Scientist: The target is a YhcH/YjgK/YiaL family protein from Eubacteriales, with this sequence: MIFDNVSNCKKYEALHSDFEKAFSFLKRADLDSIAPGRYDIDGNDVYALVQEYETKSLADSIYEAHRKYIDIQYLIEGVENMGYSQIEKLNVLSPYNEENDFLTLSGEPRLILYNPREFFILFPEDAHMPGISHGEKGKIRKVVIKVRVK

The starting minibinder is: QLYDAEEARERAKELLEERTAGTGLEISVNVYESYLIFPYLLVRVNGKIYVLPMNGDLSEEEIEEFVDEVLAAQ

Backbone model:
Amino acid sequence: MIFDNVSNCKKYEALHSDFEKAFSFLKRADLDSIAPGRYDIDGNDVYALVQEYETKSLADSIYEAHRKYIDIQYLIEGVENMGYSQIEKLNVLSPYNEENDFLTLSGEPRLILYNPREFFILFPEDAHMPGISHGEKGKIRKVVIKVRVK
Amino acid sequence: QLYDAEEARERAKELLEERTAGTGLEISVNVYESYLIFPYLLVRVNGKIYVLPMNGDLSEEEIEEFVDEVLAAQ
């Protein structure tokens, strides 16, 4: 798992040939006003999901993980806690779903608060709980960039 | 009858509360959603988590089978 400010993204580009494309999306001049939805960066190999939602309580959260895609999760606006664990420390709740690239898990929470201009890189071995409130529930805007594992 | 995510949550909660009345079990039922995938029905019983993926709306029978599986695990 990587957690850093977007100003430092260059040093991670060597980890995957498509990360440069992903980080270039986060440098768009219109990012602060970008509409929610899916944006193709390189077909299904690299795409962005622009999301708006209200944060939820930890009690309403479970871990999720992906096998076919790496997540780059970037916060545009608001504040959110991200739960993180290595997948090997968790218990599987439901079998991996091939069609949706989705695995659900349970285990001990470990919360990392992140702010606008910060991002995570979550590899297949990294499980995460997104969207957890910090104090009161609040509205957030974020980008989730999916980068196909090679 | 088919149940969407919120209707399934309500129906599963009704069944669980009815079938655990007087047992002292702590139960909650929620919908877990993630973008571009189907929702999950999420049940907690005394802190232990059970999930049912909702790849489409659920029938009464599917909800009852899930509730039965959760209760059998107690």
């Amino acid at each position: 798992m990587i957690f850093d400010n977007v100003s430092n993204c260059k040093k991670y580009e060597a980890l995957h040939s498509d990360f440069e494309k992903a980080f270039s999306f986060l440098k768009r001049a219109d990012l602060d006003s970008i509409a929610p939805g899916r944006y193709d960066i390189d077909g299904n190999d690299v795409y962005a999901l622009v999301q708006e939602y209200e944060t939820k309580s930890l009690a309403d959260s479970i871990y999720e993980a992906h096998r076919k895609y790496i997540d780059i999760q970037y916060l545009i606006e608001g504040v959110e806690n991200m739960g993180y664990s290595q997948i090997e420390k968790l218990n599987v709740l439901s079998p991996y779903n091939e069609e949706n690239d989705f695995l659900t898990l349970s285990g001990e929470p470990r919360l990392i608060l992140y702010n606008p201009r910060e991002f995570f890189i979550l590899f297949p071995e990294d499980a995460h709980m997104p969207g957890i409130s910090h104090g009161e529930k609040g509205k957030i805007r974020k980008v989730v960039i999916k980068v196909r594992v090679k | 009858q088919l149940y969407d995510a919120e209707e399934a949550r309500e129906r599963a909660k009704e069944l669980l509360e009815e079938r655990t009345a007087g047992t002292g079990l702590e139960i909650s039922v929620n919908v877990y959603e993630s973008y571009l995938i189907f929702p999950y029905l999420l049940v907690r019983v005394n802190g232990k988590i059970y999930v049912l993926p909702m790849n489409g709306d659920l029938s009464e029978e599917e909800i009852e089978e899930f509730v039965d599986e959760v209760l059998a695990a107690q």

All structures and binding effects here are computed predictions, not experimental measurements.

Would you expect L42N to loosen this binder's hold on the target?

Colleague: Yes, it is predicted to loosen. Leu42, on the binder's second strand, rests against the target's Ile62, and with asparagine there the binder cannot be placed reliably. A polar amide is probably a poor partner for that hydrophobic side chain. The starting design remains our baseline.

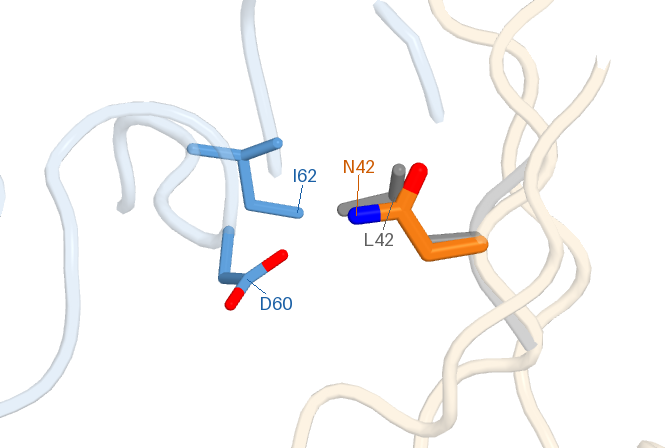
L42N beside target Asp60 and Ile62, with the old side chain gray, the new one orange and target residues blue. These views use one predicted model apiece and draw its polar contacts as dashes; the text counts only contacts that most of the models share.

Scientist: How does the Y32V variant bind compared with the baseline?

Colleague: More weakly, in the prediction. Tyr32, on the binder's first strand, lies against target Ile62 and hydrogen-bonds to Glu64. Valine is much shorter and has no hydroxyl, which may be why the binder's placement becomes uncertain. Tyrosine stays.

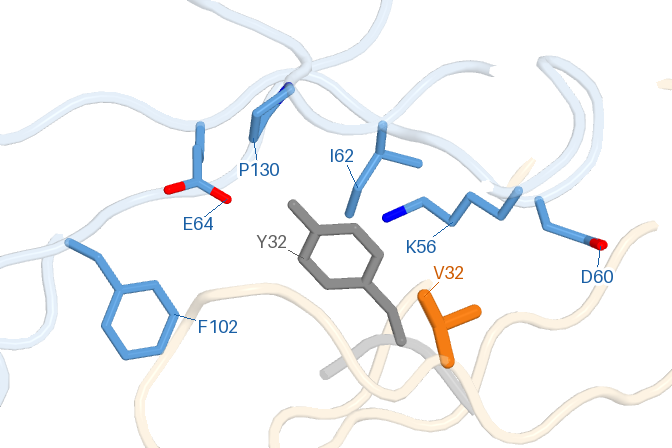
Y32V with nearby target residues, including Ile62 and Glu64.

Scientist: Would F38P make binding weaker or stronger?

Colleague: Stronger, the model suggests. Phe38, in the binder's loop, sits against target Asn97 and Asn100. Proline only grazes Asn100, and binder Leu36 loses its contact with target Leu49. The contacts don't explain the gain, though proline's restricted backbone may favor a useful loop shape. F38P joins the baseline.

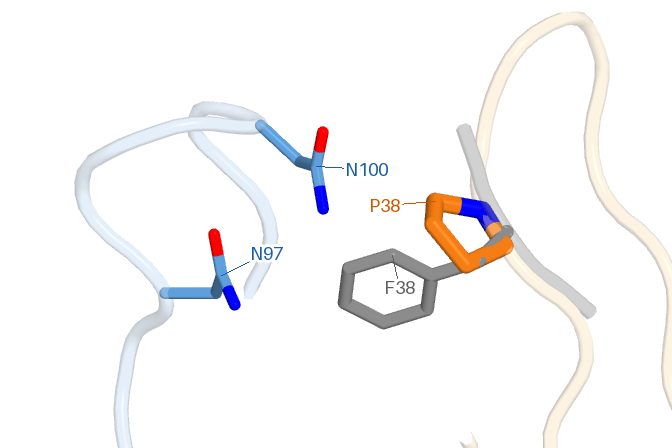
F38P beside target Asn97 and Asn100.

Scientist: Would you expect Y40L to loosen the hold?

Colleague: No, the predicted hold is about unchanged. Tyr40, on the binder's second strand, lies against target Phe102 and Thr104, while leucine just brushes Ser94 and Thr104. In the binder's loop, Leu36, Ile37 and Pro38 pick up target Leu49, Glu64 and Phe102 respectively, while Ser34 loses Phe102 and Ile37 loses Asn100. These shifts may cancel out. The baseline keeps tyrosine.

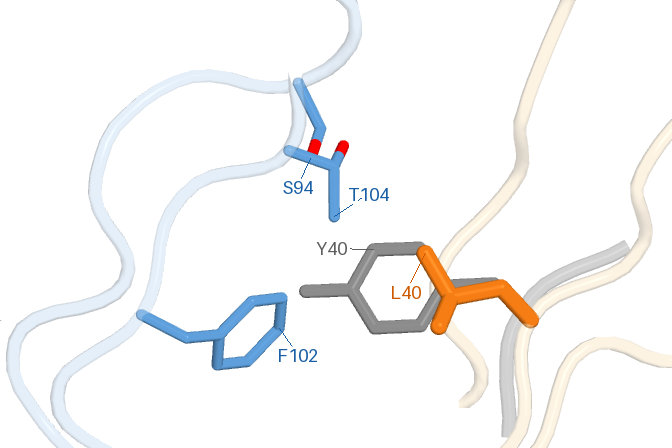
Y40L with target Ser94, Phe102 and Thr104.

Scientist: Describe how R9K compares with the baseline.

Colleague: It is modelled to bind much as the baseline does. Position 9 is in the binder's first helix, where neither arginine nor lysine keeps up any contact with the target, and the swap preserves the positive charge. It is not carried forward.

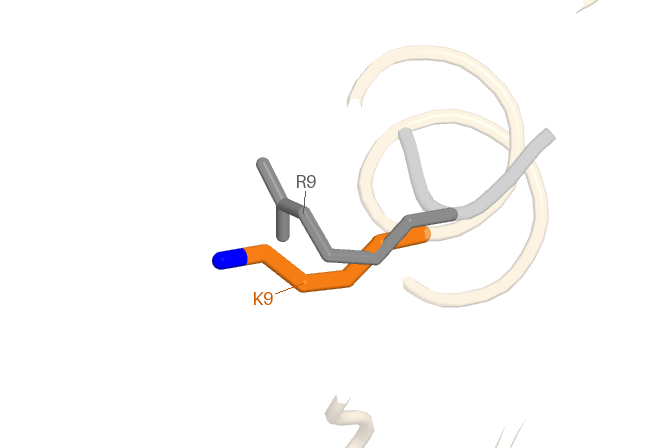
R9K, with no target residue close enough to be drawn.

Scientist: Would the S34N variant bind more weakly or more strongly?

Colleague: Much more weakly, by the prediction. Ser34, in the binder's loop, hydrogen-bonds to target Glu64 and nestles against Phe102. Asparagine keeps the bond but loses the contact with the ring, so serine's small size may be what allows both at once. Serine stays.

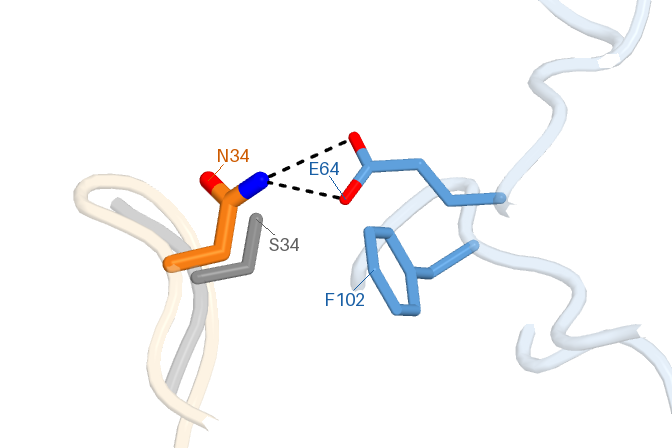
S34N beside target Glu64 and Phe102.

Scientist: At the same position, would S34W loosen the hold?

Colleague: Yes, the computed hold loosens. Tryptophan reaches target Tyr53 and Pro130, and binder Leu36 regains target Leu49, but serine's bond to Glu64 and its contact with Phe102 are gone. The new packing apparently cannot replace them, and the swap is dropped.

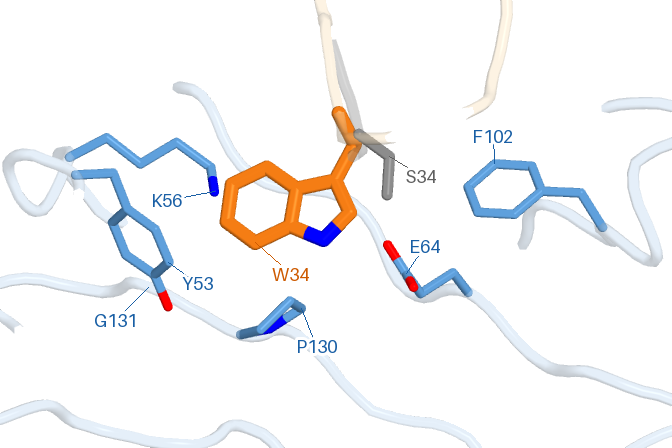
S34W among target residues including Tyr53, Glu64, Phe102 and Pro130.

Scientist: How does Y35W bind relative to the baseline?

Colleague: It is predicted to bind more weakly. Tyr35, in the binder's loop, leans on target Leu49 and Gln51. Tryptophan keeps only Gln51, although binder Leu36 now meets Leu49. The larger ring system probably fits this stretch of target strand less well, so tyrosine is kept.

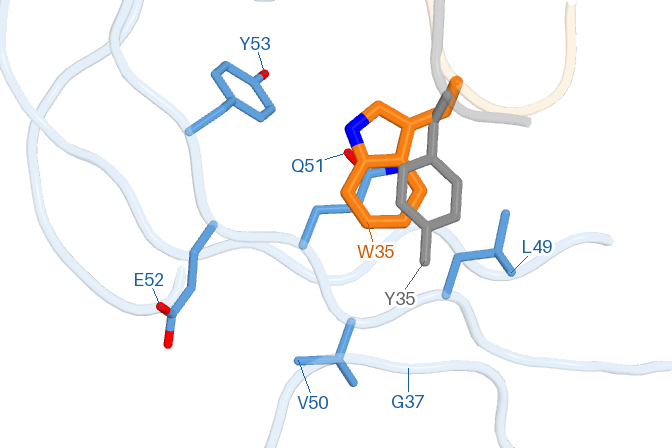
Y35W with target residues including Leu49, Gln51 and Tyr53.

Scientist: Would N30S be weaker than the baseline, or stronger?

Colleague: Stronger, according to the model. In the baseline, Asn30 on the binder's first strand makes only glancing contact with target Asp60, and serine does the same. A smaller polar group might sit more easily by that carboxylate, but the contacts show no clear cause. N30S is carried forward with F38P.

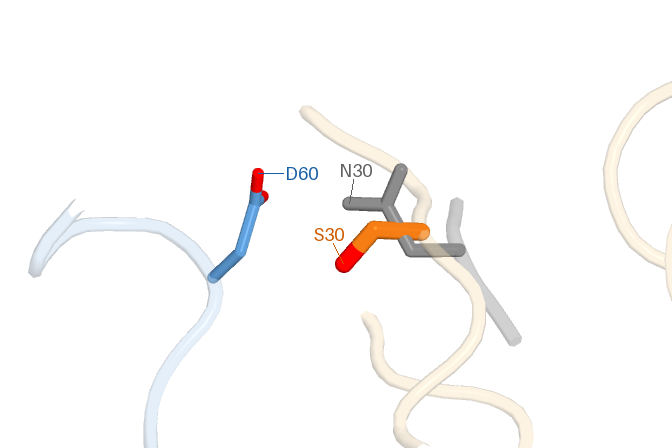
N30S beside target Asp60.

Scientist: Would you expect P38L to loosen the hold?

Colleague: Yes, the predicted hold loosens greatly. Proline and leucine both just skim target Asn100, so contacts don't account for the difference. The result fits the idea that proline helps by shaping the binder's loop, and it stays.

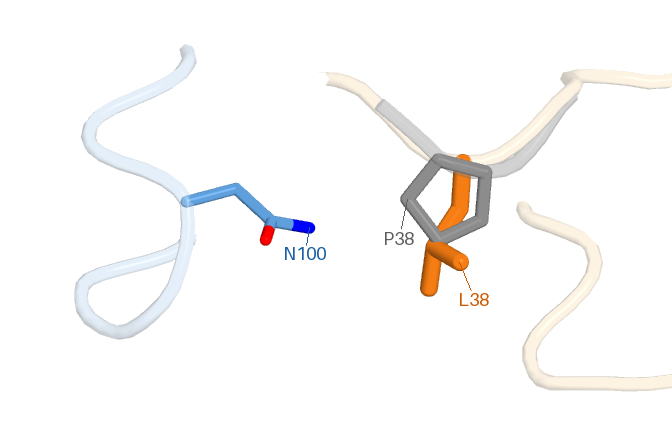
P38L beside target Asn100.

Scientist: Describe how the V51E variant binds compared with the baseline.

Colleague: Far more weakly, as modelled. Val51, on the binder's third strand, rests on target Leu93. Glutamate keeps that contact and adds hydrogen bonds to target Thr104 and to Ser94, including its backbone. Those bonds may not repay the cost of drawing a charged group out of water beside a hydrophobic residue. The baseline keeps valine.

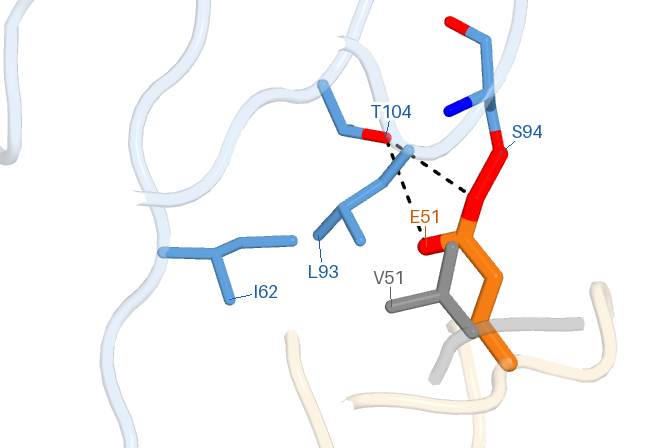
V51E with target Ile62, Leu93, Ser94 and Thr104.

Scientist: Would Y32I weaken binding or strengthen it?

Colleague: It is expected to weaken it sharply. In this baseline, binder Tyr32 lies along target Lys56, Ser61 and Ile62 while hydrogen-bonding to Glu64. With isoleucine, no dependable bound arrangement emerges. As with valine, a branched hydrophobic side chain seems unable to stand in for the ring and its hydroxyl. Tyrosine remains.

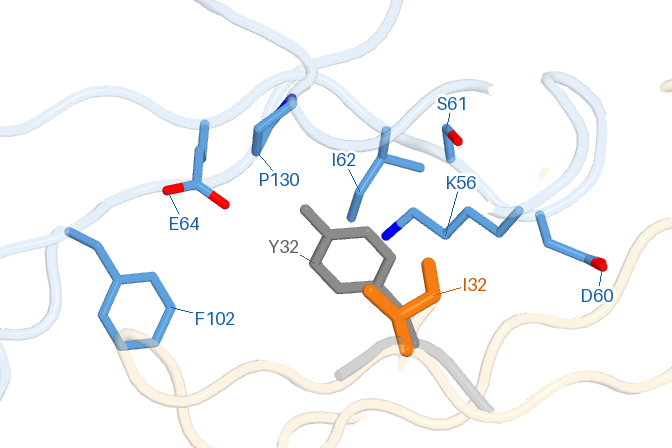
Y32I among target residues including Lys56, Ser61, Ile62 and Glu64.

Scientist: Would I37L loosen the binder's hold?

Colleague: No, the computed hold is roughly the same. Either side chain at this position in the binder's loop sits against target Asn100 and Phe102, so the site seems to tolerate different branching at the same size. This step leaves the baseline as it is.

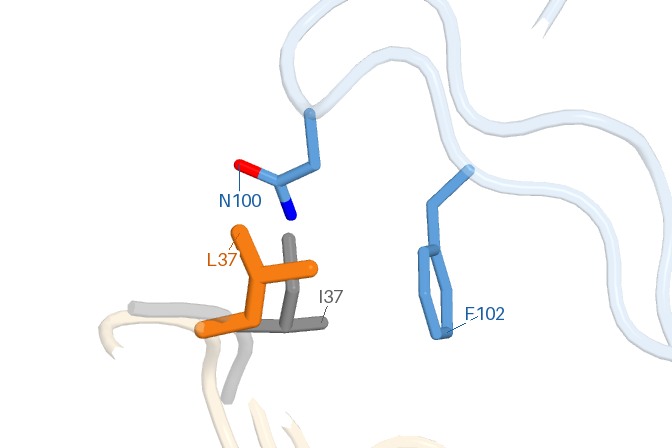
I37L beside target Asn100 and Phe102.

Scientist: How does P38Y compare with the baseline?

Colleague: Its predicted binding is far weaker. Where proline hardly reaches target Asn100, tyrosine presses against it and hydrogen-bonds to Asn97. Even so, tyrosine trails proline, as phenylalanine and leucine do, which suggests that the shape of the binder's loop matters more here than added contact. Proline is kept.

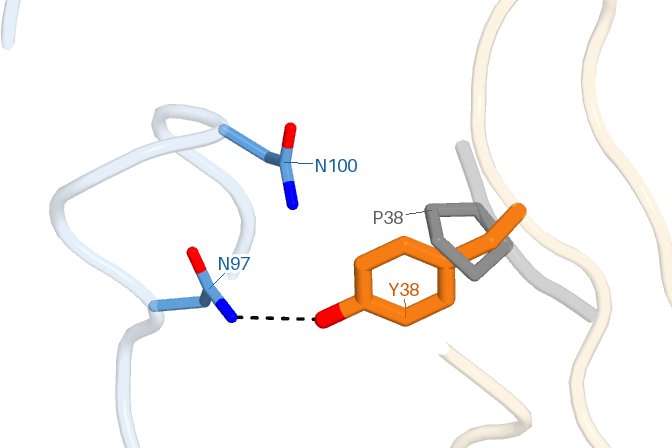
P38Y with target Asn97 and Asn100.

Scientist: Would the Y32M variant be weaker or stronger?

Colleague: Much weaker, the prediction says. Binder Tyr32 engages target Lys56, Ser61, Ile62 and Glu64, whereas methionine leaves the binder's position in doubt. It is long and flexible but offers neither a flat ring nor a hydroxyl for Glu64, so length alone is probably not enough. The swap is set aside.

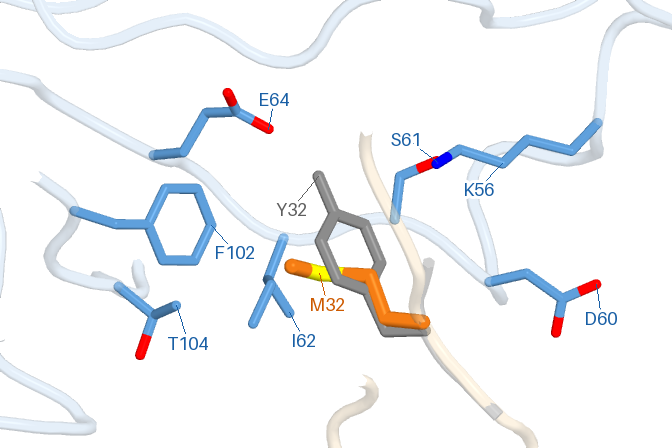
Y32M among target residues including Lys56, Ser61, Ile62 and Glu64.

Scientist: Would you expect R44I to loosen the hold?

Colleague: Yes, and by a lot in the model. Arg44, on the binder's second strand, lies against target Ala59 and hydrogen-bonds to the backbone of Ala59 and Ser61. Isoleucine's side chain cannot make such bonds, and the variant has no reliable placement. Arginine likely fastens this target loop, and it stays.

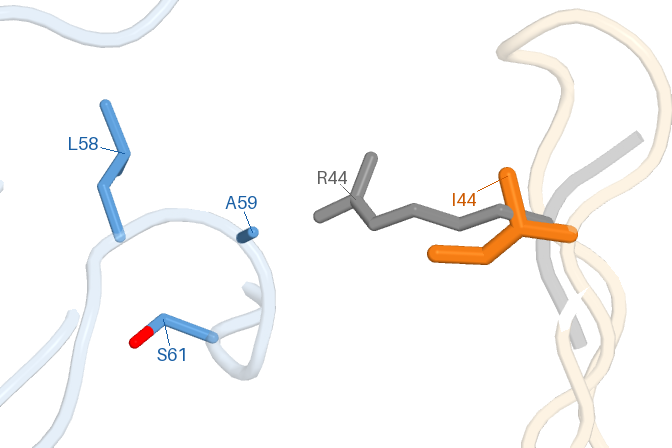
R44I with target Leu58, Ala59 and Ser61.

Scientist: Describe how I49P binds compared with the baseline.

Colleague: It is predicted to bind more tightly. Ile49, on the binder's third strand, touches target Ile62 and Leu93. Proline keeps Leu93 and trades Ile62 for Ser106. Elsewhere, binder Ser30 gains a hydrogen bond to target Asp60, and binder Leu42 settles against that same residue. Proline often disrupts strands, but here it may let the binder seat itself better. I49P joins the baseline.

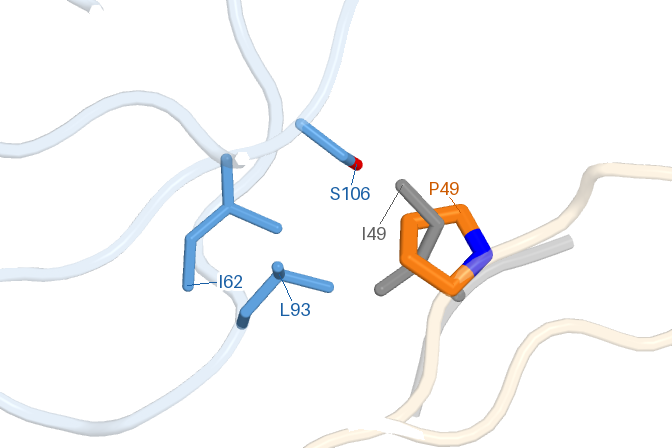
I49P with target Ile62, Leu93 and Ser106.

Scientist: Which design comes out best overall?

Colleague: The one carrying N30S/F38P/I49P. It is predicted to bind far better than the start, and its interface is modelled with confidence. Its sequence is: QLYDAEEARERAKELLEERTAGTGLEISVSVYESYLIPPYLLVRVNGKPYVLPMNGDLSEEEIEEFVDEVLAAQ

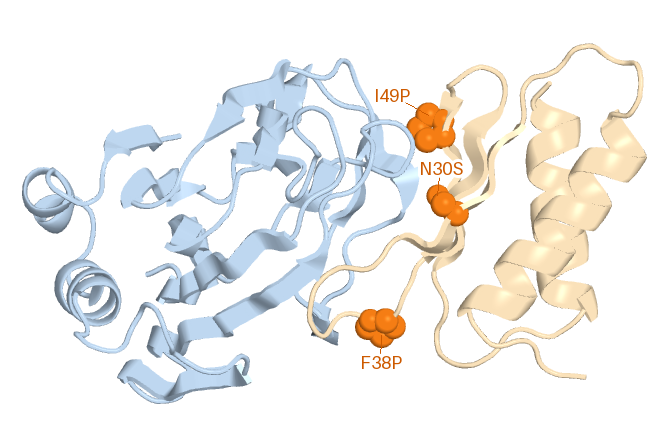
The whole final complex, with the target pale blue, the binder pale orange and the N30S/F38P/I49P side chains as orange spheres.

Scientist: So what does this target want from a binder?

Colleague: Around the target's stretch from Lys56 to Glu64, the predictions favor a mix of packing and well-placed hydrogen bonds. On the binder, that means tyrosine at 32 to cover Ile62 and reach Glu64, a hydrophobic leucine at 42, arginine at 44 to bond to the target's backbone, and a small polar serine at 30 facing Asp60.

In the binder's loop, they favor serine at 34 by target Glu64 and Phe102, tyrosine at 35 against target Leu49 and Gln51, either isoleucine or leucine at 37, and proline at 38. Binder Tyr40 covers target Phe102 and Thr104, though leucine does about as well. Over target Leu93, they favor compact nonpolar residues, proline at 49 and valine at 51.

They disfavor replacing the binder's Tyr32 or Arg44 with aliphatic side chains, enlarging 34 or 35, putting a polar amide at 42 or a negative charge at 51, and giving up proline at 38. Added contacts alone are a poor guide: V51E and P38Y both gain hydrogen bonds, and both are predicted to bind far more weakly.